One arginine stands out at this site on the Methylobacterium pilus assembly protein PilZ. It begins a run of basic residues, and the starting antibody Fv meets it with light-chain aspartates and a heavy-chain valine.

Target sequence: MLDRRHTGRRDLFRIGELHLPGTSYPLGCLVLDASETGALIEVGFSDVIPDQFRLTVTADALDRRCEVVRRKKRTLGVTFLA

Starting Fv: VH: EVQLVESGGGLVQPGGSLRLSCAASGFIFRNSITHWVRQAPGKGLEWVASIRVRDGDTSYADSVKGRFTISADTSKNTAYLQMNSLRAEDTAVYYCARSPYLDFVSGPGPDYWGQGTLVTVSS VL: DIQMTQSPSSLSASVGDRVTITCRASQSIDDDLAWYQQKPGKAPKLLIYSASYLKSGVPSRFSGSRSGTDFTLTISSLQPEDFATYYCQQTYSEVLTFGQGTKVEIK

In silico complex, binder last:
């Protein structure tokens, strides 16, 4: 049941961008894990991240709207919206 | 947006059976967990059963094991609760609710709920 | 199973009061705790997830906190629409458990 994201996923981290409502500049993030249902991302120390945003990862051609469903410090678990 | 609509409740005699349905829309049903949670009149919330829709993995409360079966049909975006050998203490409003499923962390629990369907088990 | 012990079972309060509800887990559950609001005849509504984060659309007068296995829901200035029953629920295990509920009534 405990979060095991970083102990089991050590191959490739992806740099992603968060596109927040009402802002023109994306925020950088590190994609720690991803699947067809969602992602685990790490955000900046001082970033204030709303519950919904668009996540893009150019290297993976990912472009999905997300809803935050779990938060622990700078780590967000997000589910992809339809 | 996200909607869950329960149906199939009604009056049934002890020992009888009933099948509840939970029609889902506004989210990717296959990527979710469906829960049934019940509330007896004037009482608190009691979890009944859950199904991870993607692979059919199920969990049940001890009070219903062997009598209730949760299932899901992705072609209809619908979950079901088959209730057999019903007892008076099963009388409750039955809610369906969903959680997002994440492969790598626990989710927040039920985040969207239906409005419930009443099951009354009485002679 | 993880037991959630919620207190008080009921309380009376006036509009504008600060209200505090507590929930204790029978074992460590990290921050995997949700709070729900339920009004009579309605389904529960998620207020707070991951112990302290407000669900989108929930007023900022609601807050949650954790100290070890003790969790607290606070309403900083009670409003007329806040008279309801509140439940905590652990999200740590696949066997879900709720607290017994706290009914907040108008004084």

Binder residues are marked HC or LC for heavy or light chain, and unmarked residues are the target's. Numbering is sequential along each chain. Every structure and outcome here is a computational prediction, with nothing measured at the bench.

## Variant 1: HC 57 and 105

Changing HC Asp57 to Ser in CDR-H2 and HC Val105 to Leu in CDR-H3 is neutral in silico. HC 57 makes no lasting contact either way. The leucine keeps Arg70 and also reaches Leu40, without evident benefit. The starting Fv remains the working design.

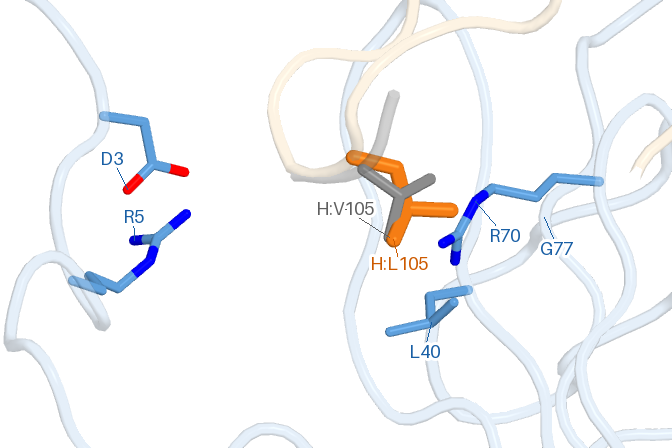
HC Val105 to Leu near Leu40, Arg70 and Gly77, with the old side chain gray, the new one orange and target residues blue. These views use one predicted model apiece and draw its polar contacts as dashes; a bond that most other predictions lack is treated as absent in the text.

## Variant 2: HC 100 and LC 50

With HC Pro100 to Ala in CDR-H3 and LC Ser50 to Gly in CDR-L2, the prediction hardly moves. Alanine covers Val69 and Thr79 as proline does, while glycine gives up a hydrogen bond to the Arg71 backbone. Neither is kept.

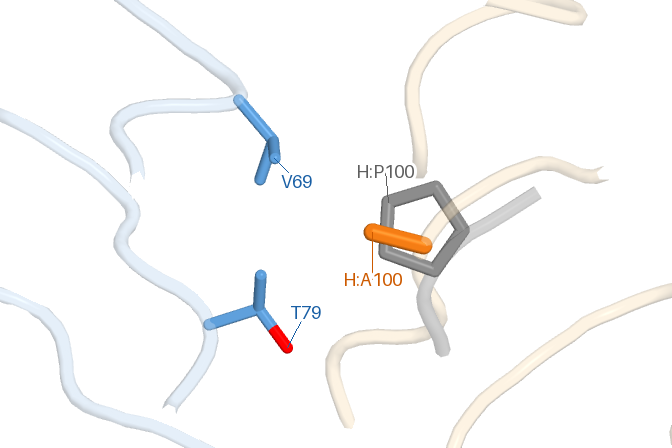
HC Pro100 to Ala beside Val69 and Thr79.

## Variant 3: HC 111

HC Asp111 to Asn, in CDR-H3, is predicted to strengthen binding. The aspartate sits close to Glu67, acid against acid, whereas the neutral amide hydrogen-bonds to it. Relief of that repulsion probably outweighs the loss of the salt bridge between LC Lys55 and Glu67. The asparagine joins the working design.

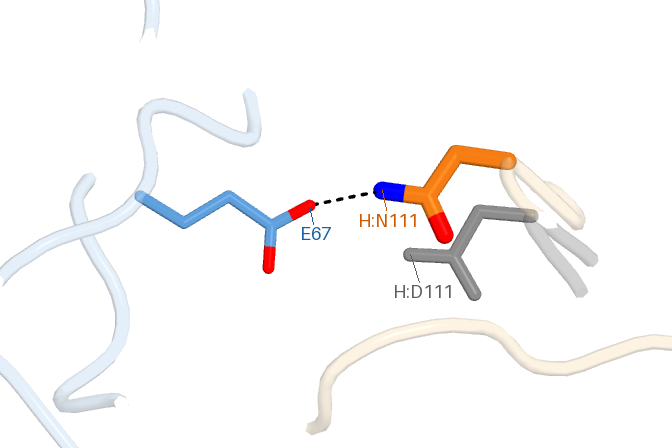
HC Asp111 to Asn beside Glu67.

## Variant 4: HC 26 and 100

For HC Gly26 to Tyr in CDR-H1 with HC Pro100 to Tyr, the predicted effect is strongly negative. The complex cannot be placed reliably, so there are no new contacts to read. HC Gly26 has no stable partner, while HC Pro100 lies against Val69 and Thr79. Crowding there is plausible, though neither substitution is isolated. Both are dropped.

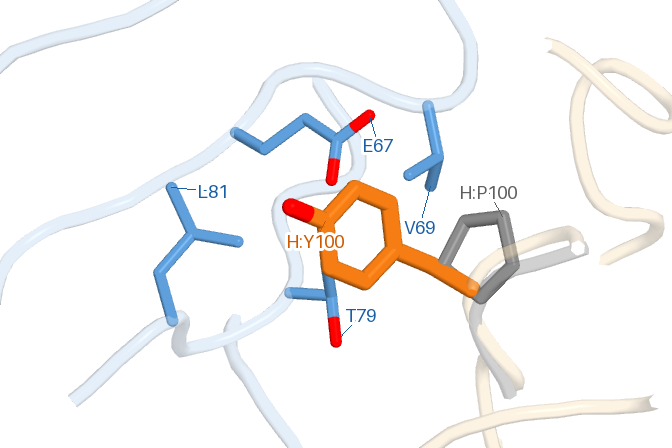
HC Pro100 to Tyr, overlaid on the earlier design's pose, near Glu67, Val69, Thr79 and Leu81.

## Variant 5: LC 56

LC Ser56 to Tyr, in CDR-L2, ties with the working design and is set aside. The ring adds packing against Pro50 and the backbone still bonds to Asp51, but the serine's side-chain hydrogen bond goes. Gain and loss may cancel.

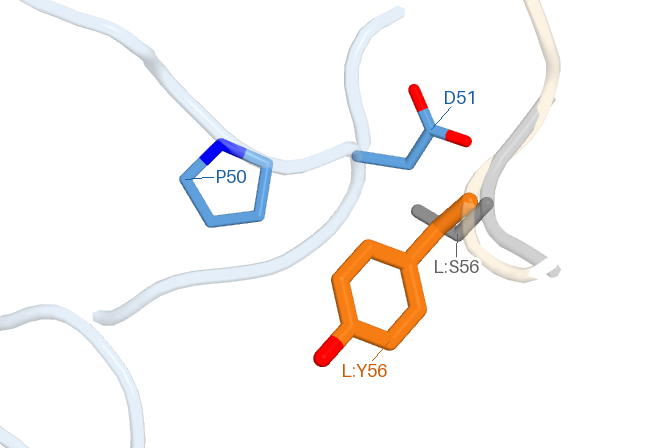
LC Ser56 to Tyr beside Pro50 and Asp51.

## Variant 6: HC 102 and LC 32

HC Leu102 to Val in CDR-H3 plus LC Asp32 to Glu in CDR-L1 is about equal by the score. Valine trades contact with Gly38, Val69, Gly77 and Val78 for Thr79, and the longer acid preserves the salt bridge to Arg70. The working design stands.

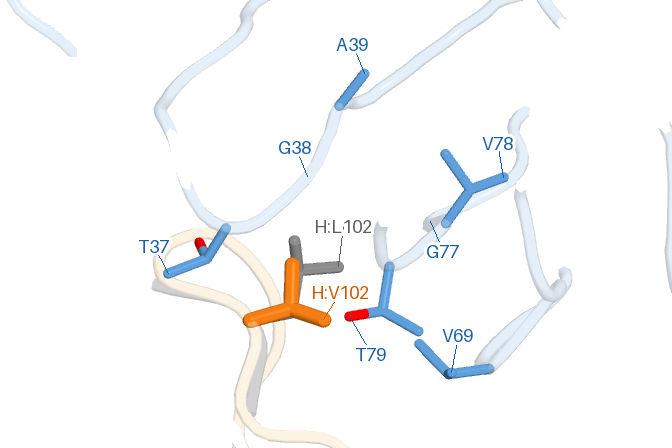
HC Leu102 to Val among Gly38, Val69, Gly77, Val78 and Thr79.

## Variant 7: HC 100 and LC 94

Pairing HC Pro100 to Ala with LC Glu94 to Leu in CDR-L3 makes no clear predicted difference. Alanine again retains Val69 and Thr79, and neither residue at LC 94 steadily engages the target. The pair is not adopted.

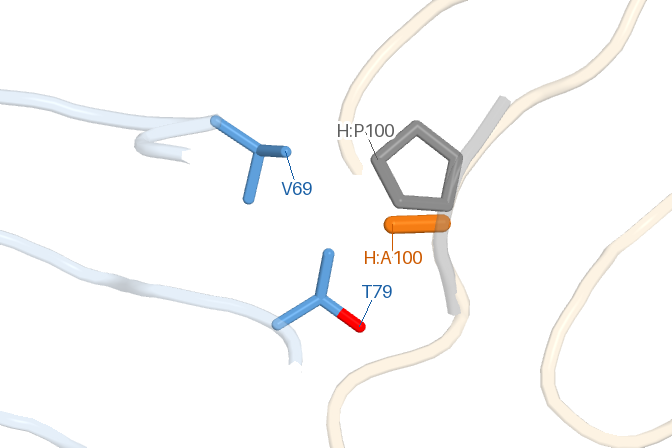
HC Pro100 to Ala against Val69 and Thr79.

## Variant 8: HC 104

HC Phe104 to Trp, in CDR-H3, leaves the modelled interface about as good as before. Both rings lie across Asp33, Ala34, Ser35 and Ala39. The indole adds Gly38, but HC Asp103 loses its hydrogen bond to Ser35. Either aromatic seems acceptable, and phenylalanine stays.

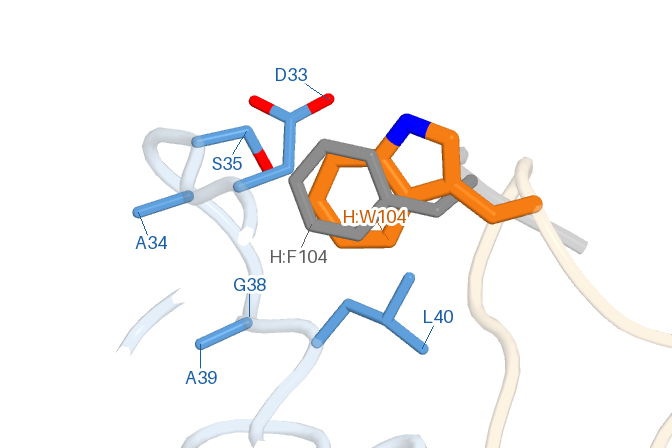
HC Phe104 to Trp over Asp33, Ala34, Ser35, Gly38 and Ala39.

## Variant 9: HC 100 and 102

When HC Pro100 to Ala is combined with HC Leu102 to Val, the modelled interface improves. Alanine holds Val69 and Thr79, valine settles on Gly38 and Thr79, and LC Lys55 regains its bridge to Glu67. Each substitution has appeared in neutral variants with other partners, which suggests that the loop seats better when both shrink together. Both are carried forward.

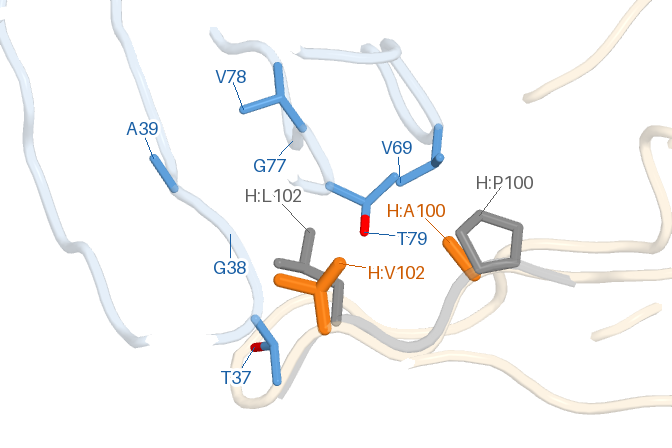
HC Pro100 to Ala and HC Leu102 to Val near Gly38, Val69 and Thr79.

## Variant 10: HC 105 and 108

The variant with HC Val105 to Leu and HC Pro108 to Ile, both in CDR-H3, greatly outperforms the working design in silico and replaces it. HC 105 shifts from Arg70 to Gly77, isoleucine keeps the contact with Val69, and HC Val102 gains Thr37. Better nonpolar fit may be responsible, since the gain comes even as LC Asp30 and LC Asp32 lose their bridges to Arg70. The leucine brings no evident gain in variant 1, but the background differs, so isoleucine cannot take sole credit.

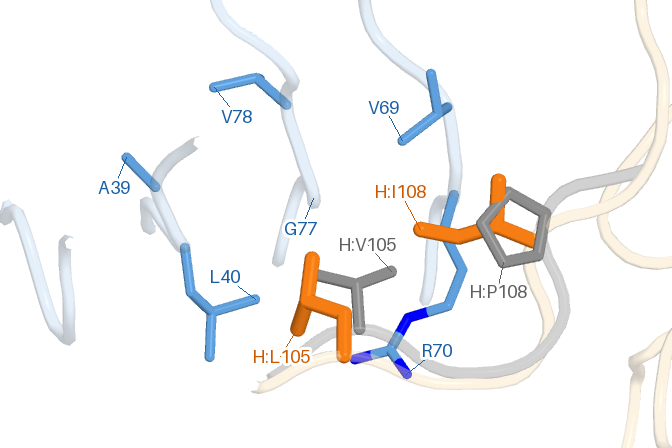
HC Val105 to Leu and HC Pro108 to Ile near Val69, Arg70 and Gly77.

## Variant 11: HC 100 and 102

On reverting HC Ala100 to Pro and HC Val102 to Leu, the modelled interface deteriorates sharply. Both positions keep their partners and leucine even adds Val78, but HC Leu105 leaves Gly77. The contacts hardly explain so large a drop; perhaps the bulkier pair disturbs the loop's seating. Alanine and valine remain.

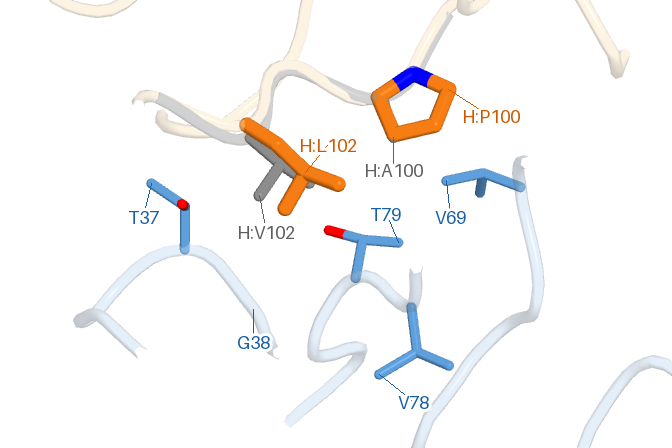
HC Ala100 to Pro and HC Val102 to Leu near Thr37, Gly38, Val69, Val78 and Thr79.

## Variant 12: HC 31 and LC 49

HC Asn31 to Tyr in CDR-H1, with LC Tyr49 to Glu in the framework, is inferior by the score and is discarded. The new tyrosine keeps Thr37 and adds hydrogen bonds to Glu36. The glutamate still meets Arg70 and Arg71 but surrenders the ring's contacts with Asp51, Val68 and Val69. That lost coverage is the likelier cause.

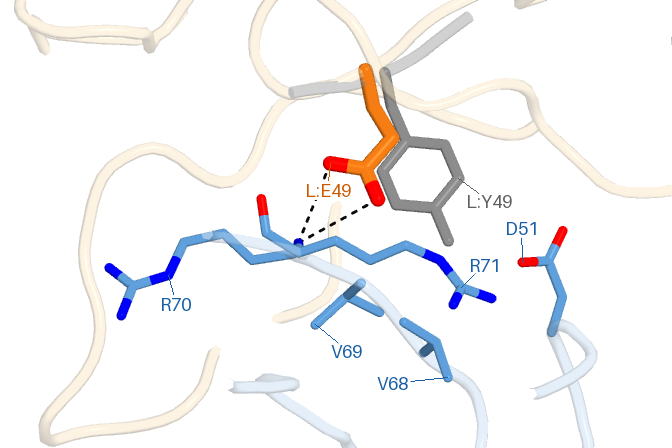
LC Tyr49 to Glu beside Asp51, Val68, Val69, Arg70 and Arg71.

## Variant 13: HC 28 and 106

The predicted effect of HC Ile28 to Leu in CDR-H1 and HC Ser106 to Gln in CDR-H3 is neutral. Leucine rests on Leu81 and Ala82 just as isoleucine does. HC 106 bonds to Arg70 through its backbone, which glutamine also supplies. Neither is retained.

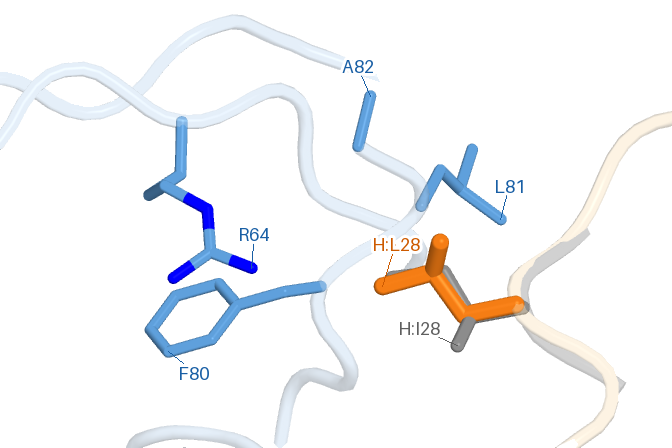
HC Ile28 to Leu near Leu81 and Ala82.

## Variant 14: HC 26 and 106

HC Gly26 to Phe with HC Ser106 to Ala comes out level in silico, and the working design is unchanged. HC 26 only grazes Leu81, with or without a ring. The backbone bond to Arg70 survives again, suggesting that the HC 106 side chain matters little.

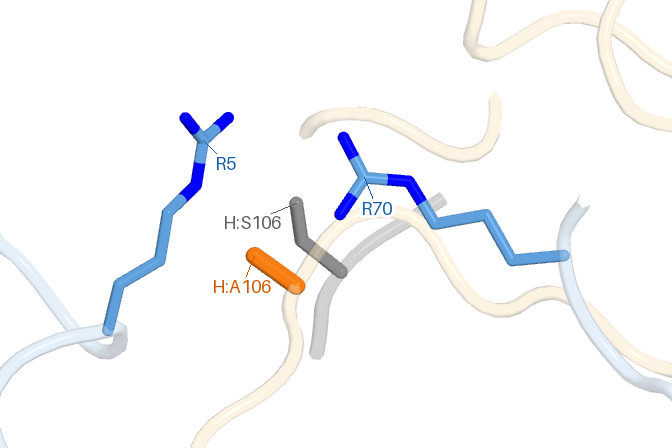
HC Ser106 to Ala near Arg5 and Arg70.

## Variant 15: LC 53

LC Tyr53 to Trp, in CDR-L2, is predicted to leave binding much the same. Tryptophan still lies against Arg71 but lacks the tyrosine's hydrogen bond to the Lys73 backbone. A new bridge from LC Asp32 to Lys72 may compensate. Tyrosine stays.

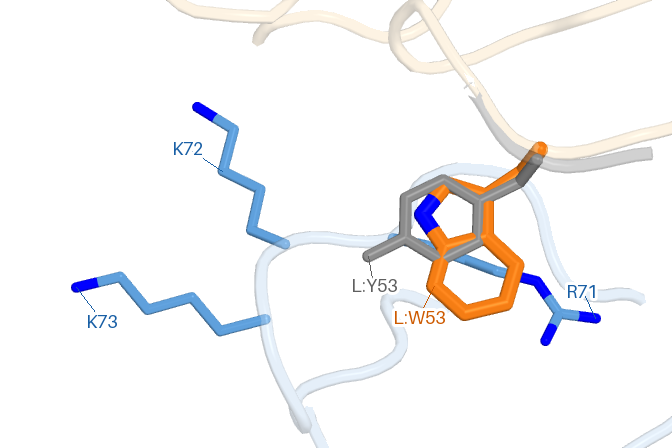
LC Tyr53 to Trp beside Arg71, Lys72 and Lys73.

## Variant 16: LC 54 and 55

Together, LC Leu54 to Phe and LC Lys55 to Glu in CDR-L2 are predicted to weaken binding. LC 54 merely brushes Asp51 in either form. LC Lys55 now bridges to Asp51, so glutamate turns attraction into likely repulsion, and LC Ser56 also loses its bond to the Asp51 backbone. The charge reversal is the probable cause, and both substitutions are left behind.

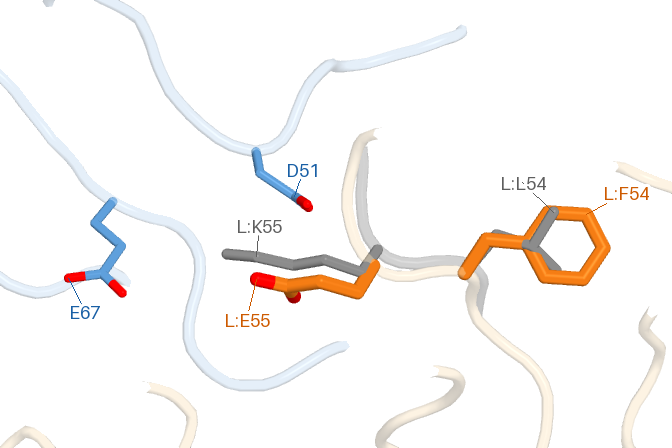
LC Leu54 to Phe and LC Lys55 to Glu near Asp51 and Glu67.

## Variant 17: HC 104 and LC 53

The combination of HC Phe104 to Lys and LC Tyr53 to Glu underperforms in silico and is not kept. Lysine bridges to Asp33 but forfeits the ring's broad packing, and HC Asp103 loses its hydrogen bonds to Ser35 and Thr37. Glutamate stays against Arg71 without bonding to Lys73. Complementary charge seems a poor replacement for these rings, though their shares of the loss are unresolved.

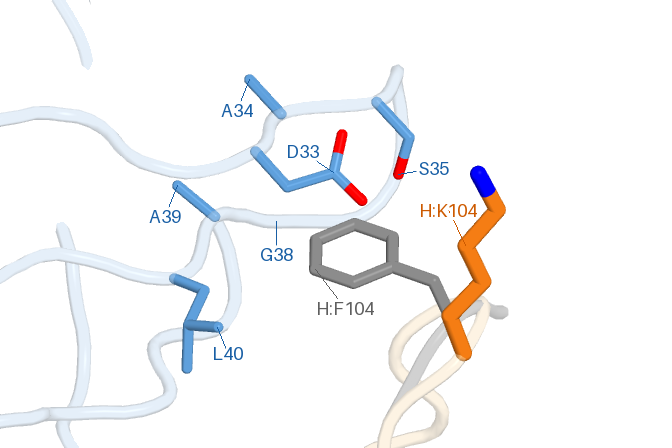
HC Phe104 to Lys near Asp33, Ala34, Ser35 and Ala39.

## What the target wants

The best design is variant 10, far superior to the start by the score and with a confidently modelled interface. It carries HC Pro100 to Ala, HC Leu102 to Val, HC Val105 to Leu, HC Pro108 to Ile and HC Asp111 to Asn, all in CDR-H3.

Final Fv: VH: EVQLVESGGGLVQPGGSLRLSCAASGFIFRNSITHWVRQAPGKGLEWVASIRVRDGDTSYADSVKGRFTISADTSKNTAYLQMNSLRAEDTAVYYCARSAYVDFLSGIGPNYWGQGTLVTVSS VL: DIQMTQSPSSLSASVGDRVTITCRASQSIDDDLAWYQQKPGKAPKLLIYSASYLKSGVPSRFSGSRSGTDFTLTISSLQPEDFATYYCQQTYSEVLTFGQGTKVEIK

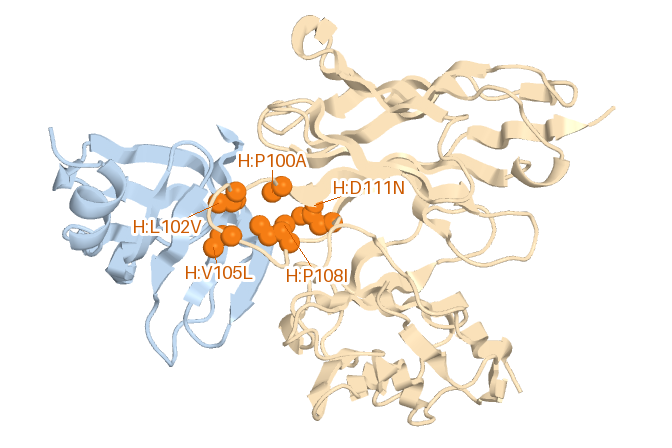
The final complex, with the target pale blue, the binder pale orange and side chains that differ from the start as orange spheres.

The predictions favor a closely fitted nonpolar CDR-H3 over Gly38, Val69, Gly77 and Thr79: compact alanine and valine together at HC 100 and 102, with leucine and isoleucine at HC 105 and 108. They also favor a neutral hydrogen-bonding amide at HC 111 facing Glu67. Paired substitutions suggest keeping aromatics at HC 104 over the Asp33 to Ser35 strand and at LC 49 and 53 against Arg71, along with lysine at LC 55 near Asp51. HC 28, HC 106 and LC 56 tolerate the replacements tried.

The same predictions argue against acids beside Glu67 or Asp51, against restoring proline and leucine together at HC 100 and 102, and probably against a large ring at HC 100. Although the site is rich in charges, they also discourage trading a well-packed aromatic for a charged side chain.